Client: A glutamine in one of the target's loops lies within reach of the nanobody's CDR1, CDR3 and framework. It belongs to an RpiB/LacA/LacB family sugar-phosphate isomerase from candidate-phyla bacteria.

The target sequence is: MIYLASDHAGFNLKEIAKQFLDFLEVNYTDLGTDGDEPVDYPDYAKKLVKKMNPKKDKGILFCGTGGGMCVMANRYKGIRAIVGNNEHEVILGRAHNDVNVLCLGGRLTGEKDAKKMIKIFLDTQFLGDNKYKRRIKKLDLK

The starting nanobody is: QVQLQESGGGLVQAGGSLRLSCAASGSVVGLVQMGWYRQAPGKQREFVAISTLAHNFLAGSVKGRFTISRDNAKNTVYLQMNSLEPEDTAVYYCNVSLLMRDYWGQGTQVTVSA

Modelled complex:
Amino acid sequence: MIYLASDHAGFNLKEIAKQFLDFLEVNYTDLGTDGDEPVDYPDYAKKLVKKMNPKKDKGILFCGTGGGMCVMANRYKGIRAIVGNNEHEVILGRAHNDVNVLCLGGRLTGEKDAKKMIKIFLDTQFLGDNKYKRRIKKLDLK
Amino acid sequence: QVQLQESGGGLVQAGGSLRLSCAASGSVVGLVQMGWYRQAPGKQREFVAISTLAHNFLAGSVKGRFTISRDNAKNTVYLQMNSLEPEDTAVYYCNVSLLMRDYWGQGTQVTVSA
């Protein structure tokens, strides 16, 4: 399953992402927010990561810069979030680090770049080499 | 909705070469990732080589011996396997990942004799 959530600053980019996923005929669940009324981004990051099965699901979080969403999401065991800055970073995040949450900034990322990064995020497999599995296990250790 | 057609497997002596091909058809617009996995008898399927639009990844065990390439106009990925060793004996599977779904070919047998 693909889950989406935003604060008010990321709302417009989330709606563009939904239109893109509709075009791709991909199912998703939108967890809010629903408009431009100010909200607290940690509430929506939490809502999304609590819905996810980290082993099967993907999440996309939208705020002003993506940074706050990423900070909050990474506090949860099994969640590996990055801020999407370019296509290469998203490929390596997926391939090497099994990133399962992509964070985008509505103030920083244009529509075209967001769509490209989303497509890559959904299309790139984790490689599954033993060294990467070992490193990922260490992320969840105390 | 994605069909994968593999070819190029077979029997070869150690030190020899083979070239695998995999053509994707169906709903294949905008393929980001195509690649190869293999499964030896009694072992788990393992990553061999993956081509993305920006980068190619090779498993450590085949680095320097195998090369991956693709023809985007034909939605086809190739695996050039040089300096083959008996340990490379496996069923090789083509893989495409698209919109969080994995598509697999039927597999092609590669057998490397001593």

Numbering runs sequentially along each chain, with no antibody scheme. What surrounds that glutamine?

Consultant: It is target Gln125, in a loop beside helices bearing Ile91 and Lys119. Every structure and binding outcome we discuss is a computational prediction, with nothing measured. Each trial mutates the binder and is compared with the running best, initially the starting nanobody.

Client: Take p.Gly30Leu with p.Leu99Val. In CDR1, Gly30's backbone hydrogen-bonds to target Lys119. In CDR3, Leu99 rests against target Leu24, Val26 and Lys119, its backbone bonded to Asp123. Does the pair weaken or strengthen binding?

Consultant: It weakens predicted binding. Both backbone bonds survive, Leu30 leans on Lys119, and binder His55 meets target His88. But Val99 keeps only Val26 of its three packing partners. Its shorter reach may be the cost, though the mutations aren't separated.

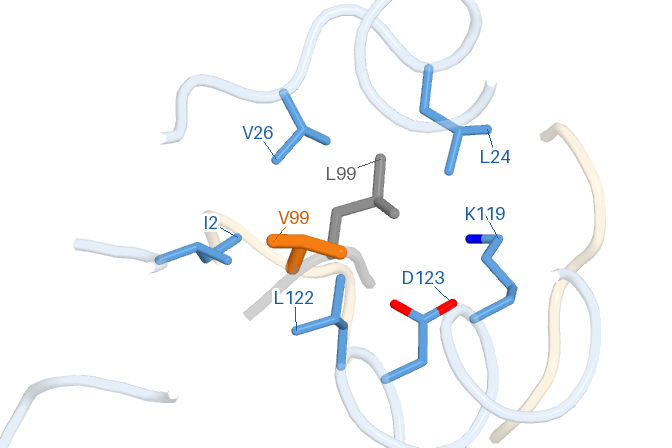
Close-up of p.Leu99Val near target Leu24, Val26 and Lys119, with the old side chain gray, the new one orange and target residues blue. Here and below, any dashes link polar atoms that lie close in one sampled model; some don't hold up in repeat predictions, and the text doesn't count them.

Client: In CDR3, Ser97 hydrogen-bonds to target Asp123's backbone and touches Gln125, while Asp102 hydrogen-bonds to Gln125. Give me a call on p.Ser97Gly with p.Asp102Lys: keep, cut, or indifferent?

Consultant: Keep; modelled binding improves, making this the running best. Gly97 only grazes the target, Lys102 lies against Gln125, and binder Tyr37 switches its hydrogen bond from Gln125 to target Leu127's backbone. Extra room may let the loop settle better, but neither mutation earns separate credit.

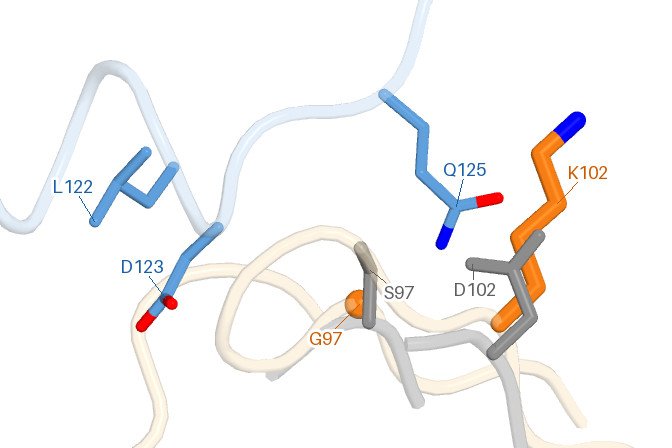
Close-up of p.Ser97Gly and p.Asp102Lys with target Leu122, Asp123 and Gln125.

Client: Ala54 in CDR2 just brushes target Ile91. Assume p.Ala54Pro is introduced. Is binding predicted to drop?

Consultant: No, it's predicted to stay level, so Ala54 remains. Proline touches target His88, but this contact probably lies too far toward the edge to matter.

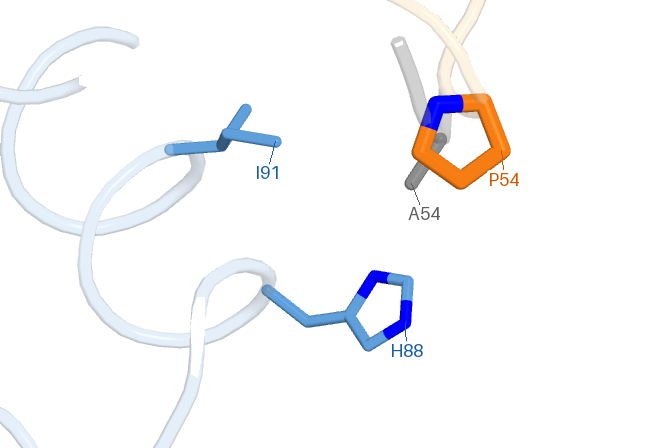
Close-up of p.Ala54Pro with target His88 and Ile91.

Client: Phe57 in CDR2 nestles among target Ile91, Leu92, Ala95, His96 and Leu127. True or false: p.Phe57Tyr would boost affinity.

Consultant: False; predicted affinity goes down. Tyrosine retains only Leu92. Its hydroxyl probably fits poorly in this largely nonpolar hollow, where burial would cost it water without supplying a bonding partner.

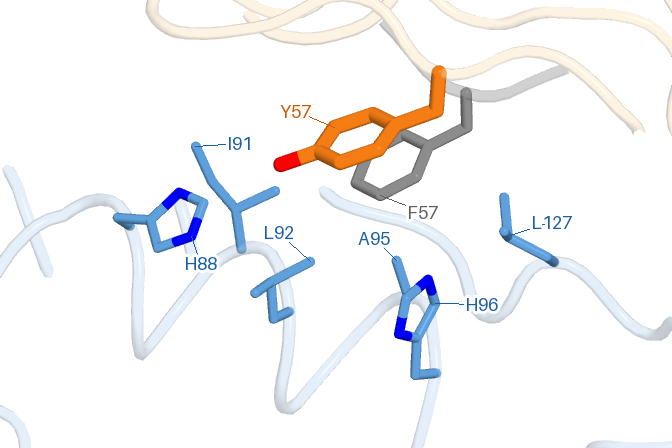
Close-up of p.Phe57Tyr with target Ile91, Leu92, Ala95, His96 and Leu127.

Client: His55 in CDR2 touches target His88, and Asn95 in CDR3 skims target Gln125. Rate p.His55Arg with p.Asn95Val: helps, hurts, or neutral?

Consultant: Neutral in the predictions, and neither is kept. Arg55 moves to target Leu92, while Val95 finds no lasting partner. One peripheral contact seems to replace another.

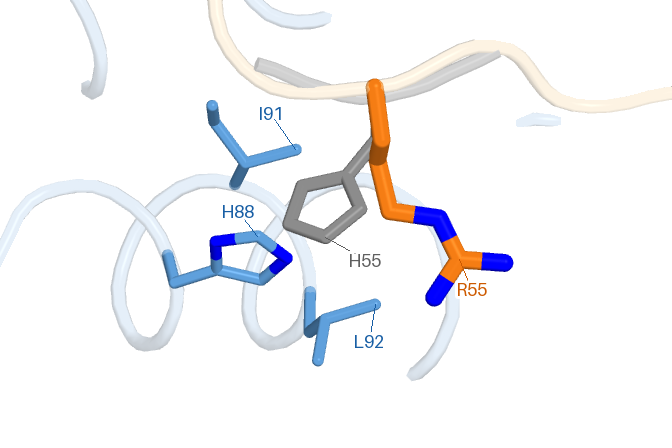
Close-up of p.His55Arg with target His88, Ile91 and Leu92.

Client: Asn95 again skims target Gln125, and Leu98 in CDR3 grazes target Lys119, Leu122 and Asp123. Does p.Asn95Leu with p.Leu98Val weaken or strengthen binding?

Consultant: Neither; computed binding is steady, and the running best stands. Leu95 makes no consistent contact, and Val98 just reaches Leu122 and Asp123. Apparently little is buried at either position, so these nonpolar substitutions change little.

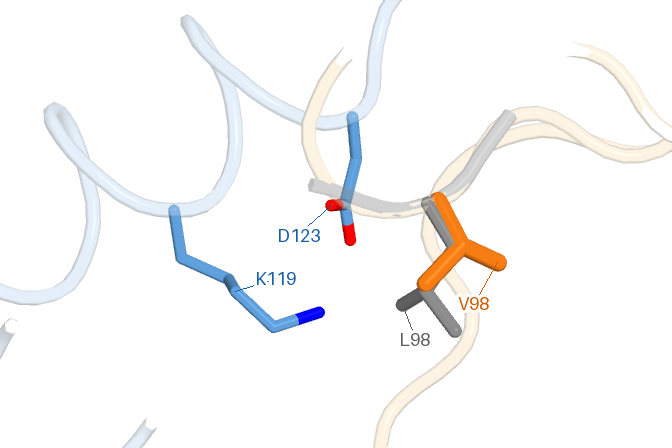
Close-up of p.Leu98Val with target Lys119 and Asp123.

Client: Thr52 in CDR2 touches target Ile91. Leu99 now rests on target Val26 and Lys119, still bonded to Asp123. Keep, cut, or indifferent on p.Thr52Pro with p.Leu99Thr?

Consultant: Cut; predicted binding worsens sharply. Pro52 adds target Thr124, but Thr99 loses Lys119, and the hydrogen bonds from binder Gly30 and Tyr37 disappear. Proline may distort CDR2, or threonine may be too short and polar for leucine's place.

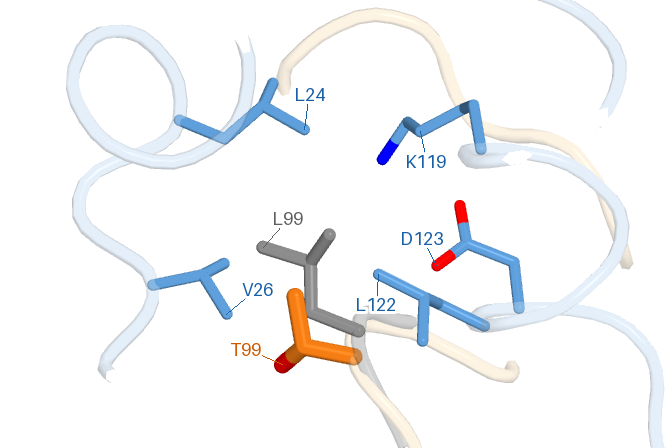
Close-up of p.Leu99Thr with target Val26, Lys119 and Asp123.

Client: Gly30 has its backbone bond to target Lys119, and Leu98 its glancing contacts with target Lys119, Leu122 and Asp123. With p.Gly30Pro and p.Leu98Glu, is binding predicted to drop?

Consultant: Yes, it's predicted to drop. The contacts are essentially unchanged and don't explain why. Proline might strain CDR1, or glutamate might be unwelcome near the acidic Asp123.

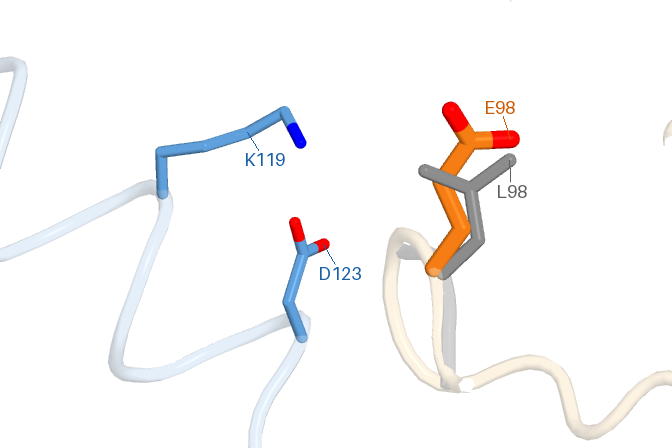
Close-up of p.Leu98Glu with target Lys119 and Asp123.

Client: Back to Thr52, against target Ile91. True or false: p.Thr52Val would boost affinity.

Consultant: True, modelled affinity goes up, and this becomes the running best. Valine touches both Ile91 and target Thr124. It keeps threonine's shape while replacing the hydroxyl with a methyl, which likely suits this nonpolar surface.

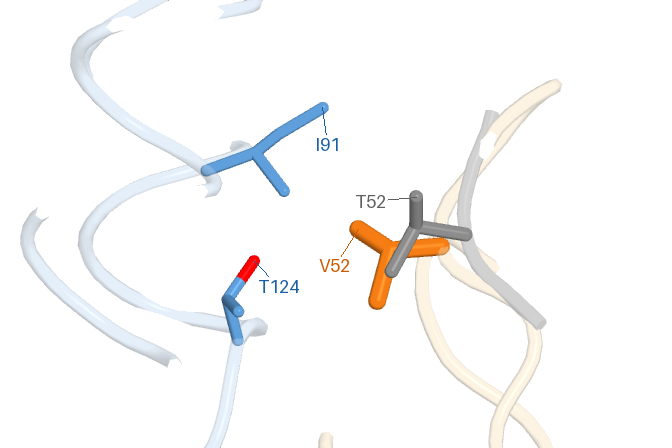
Close-up of p.Thr52Val with target Ile91 and Thr124.

Client: Ile50 in CDR2 lies against target Leu127, and Asn95 now hydrogen-bonds to target Gln125. How do you rate p.Ile50Val with p.Asn95Arg?

Consultant: The pair helps predicted binding, and both carry forward. Val50 still meets Leu127, Arg95 lies along Gln125, and binder Met100 gains a backbone hydrogen bond to that glutamine. Arginine's reach or valine's smaller bulk could improve the fit around this loop; their shares are unknown.

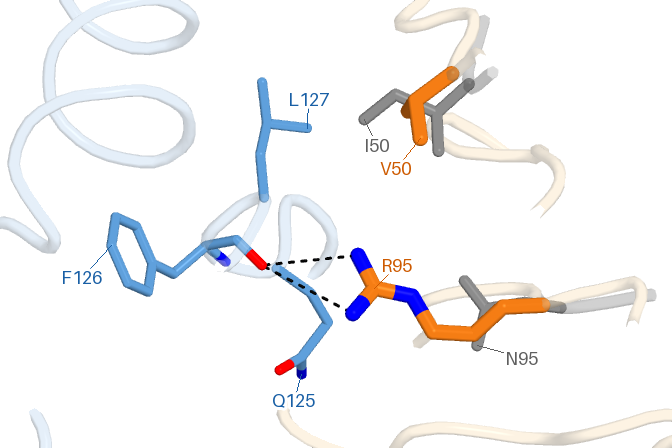
Close-up of p.Asn95Arg and p.Ile50Val with target Gln125, Phe126 and Leu127.

Client: Val32 in CDR1 sits against target Ile120 and Asp123, while Gly97 brushes target Asp123 and Gln125. Does p.Val32Arg with p.Gly97Arg weaken or strengthen binding?

Consultant: It greatly weakens predicted binding. The binder has no reliable placement, so new contacts can't be read. Two long, charged side chains probably overcrowd this region, despite the nearby acidic Asp123.

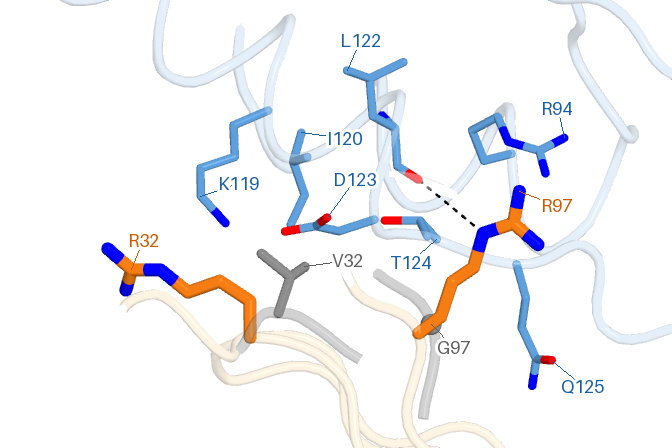
Close-up of p.Gly97Arg and p.Val32Arg with target Ile120, Asp123 and Gln125.

Client: Leu99 has target Val26 and Lys119 beside it, plus its backbone bond to Asp123. What's your call on p.Leu99Phe?

Consultant: Cut; computed binding is much worse. Phenylalanine keeps the bond and Val26 and reaches target Leu24, but loses Lys119. As with valine and threonine, that contact goes, suggesting leucine's shape matters more than hydrophobic bulk.

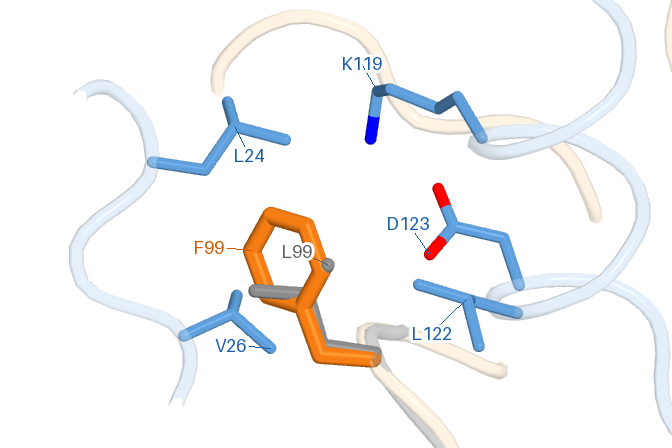
Close-up of p.Leu99Phe with target Leu24, Val26 and Lys119.

Client: Val50 touches target Leu127, and Val52 touches target Ile91 and Thr124. Assume p.Val50Ile and p.Val52Ile go in together. Is a drop expected?

Consultant: Yes, binding is predicted to fall. Both isoleucines keep those partners, but binder Phe57 loses target Ala95. The added bulk may nudge the ring out of its hollow.

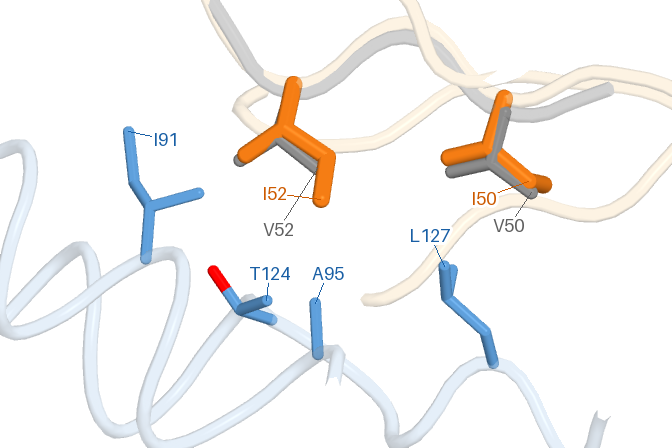
Close-up of p.Val52Ile and p.Val50Ile with target Ile91, Ala95, Thr124 and Leu127.

Client: Gln33 in CDR1 touches target Thr124 and Gln125 and hydrogen-bonds to the latter's backbone. Leu53 in CDR2 meets target Ile120. True or false: p.Gln33Leu with p.Leu53Ile would boost affinity.

Consultant: False; predicted affinity falls steeply. Both keep their packing partners, but leucine's side chain cannot make Gln33's bond. Binder Arg95 and Arg101 gain bonds to Gln125, while Met100 loses its own, along with target Asp57, and binder Phe47 leaves target Asp129. The unpaired target backbone is a plausible cause, though Ile53 may contribute.

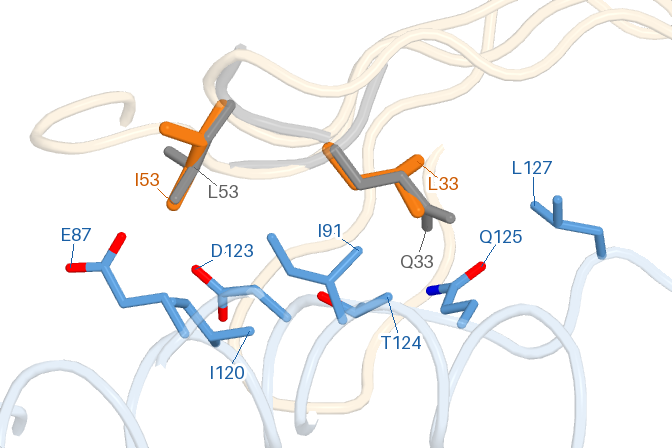
Close-up of p.Gln33Leu and p.Leu53Ile with target Ile120, Thr124 and Gln125.

Client: Gly30 bonds through its backbone to target Lys119, and Gly97 skims target Asp123 and Gln125. Rate p.Gly30Arg with p.Gly97Asn.

Consultant: It hurts badly in the predictions. Arg30 loses the bond, perhaps repelled by the lysine, and Asn97 adds no firm contact. Binder Tyr37 swings from target Leu127 back to Gln125, Gln33 leaves target Thr124, and Phe47 leaves target Asp129. The interface seems to shift, uncompensated by binder Arg95 bonding to Gln125 and Leu99 reaching target Leu24.

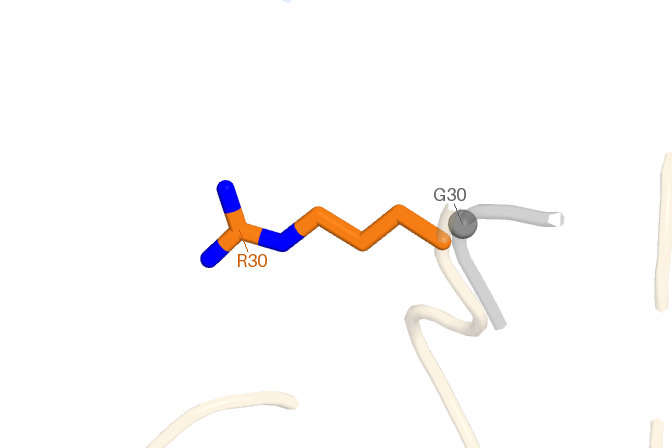
Close-up of p.Gly30Arg, with no target residue near enough to be drawn.

Client: Consider p.Gly97Arg with p.Leu99Ile. Gly97 lightly touches target Asp123 and Gln125; Leu99 meets target Val26 and Lys119 and bonds to Asp123. Weaker or stronger?

Consultant: Far weaker, as modelled. Arg97 hydrogen-bonds to target Gln125 and Leu122's backbone, but approaches the likewise positive target Lys58. Ile99 keeps only its backbone bond. Binder Met100 gains a bond to Asp123, while Gln33, Tyr37 and Phe47 lose their respective links to Thr124, Leu127 and Asp129. Crowding, repulsion and lost packing could all contribute.

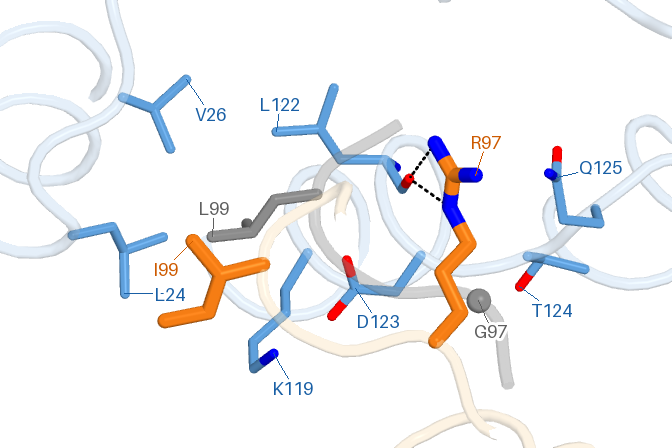
Close-up of p.Leu99Ile and p.Gly97Arg with target Val26, Lys119, Leu122, Asp123 and Gln125.

Client: Which design is best overall?

Consultant: The one carrying p.Ile50Val, p.Thr52Val, p.Asn95Arg, p.Ser97Gly and p.Asp102Lys. Its predicted binding is far better than the start's, with a confidently modelled interface.

Its sequence is: QVQLQESGGGLVQAGGSLRLSCAASGSVVGLVQMGWYRQAPGKQREFVAVSVLAHNFLAGSVKGRFTISRDNAKNTVYLQMNSLEPEDTAVYYCRVGLLMRKYWGQGTQVTVSA

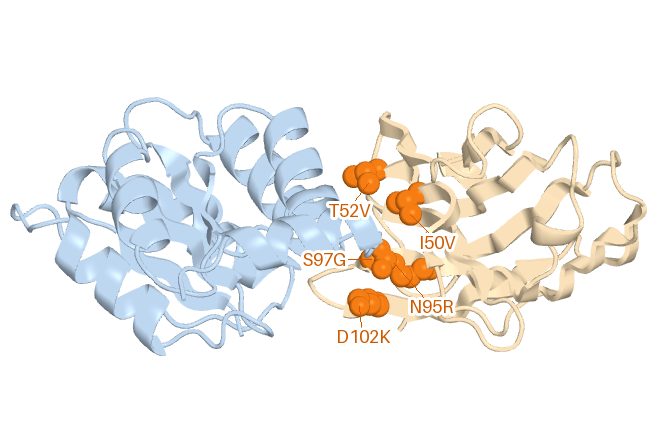
The whole final complex, target pale blue and binder pale orange, with side chains that differ from the start as orange spheres.

Client: So what does this target want from a binder?

Consultant: The predictions favor enclosing target Gln125, with binder Gln33 bonding to its backbone and the long Arg95 and Lys102 alongside. Binder Tyr37 bonds to target Leu127's backbone, and Met100 pairs backbones with target Leu122 while reaching Ile2 and Lys58, though neither binder position is tested.

They also favor closely fitted nonpolar side chains on the binder: phenylalanine at 57 and valines at 50 and 52 over the target's Ile91 and Leu127 patch, valine at 32 against target Ile120, and leucine at 99 between target Val26 and Lys119. Binder positions 54, 55 and 98 tolerate some change.

They disfavor a hydroxyl on the ring at 57, paired isoleucines at 50 and 52, and every tested replacement for Leu99. Designs replacing Gly30, Gly97 or Gln33 also fare worse, though always with a second mutation present. Above all, avoid bulk that adds local contacts while disturbing the surrounding fit.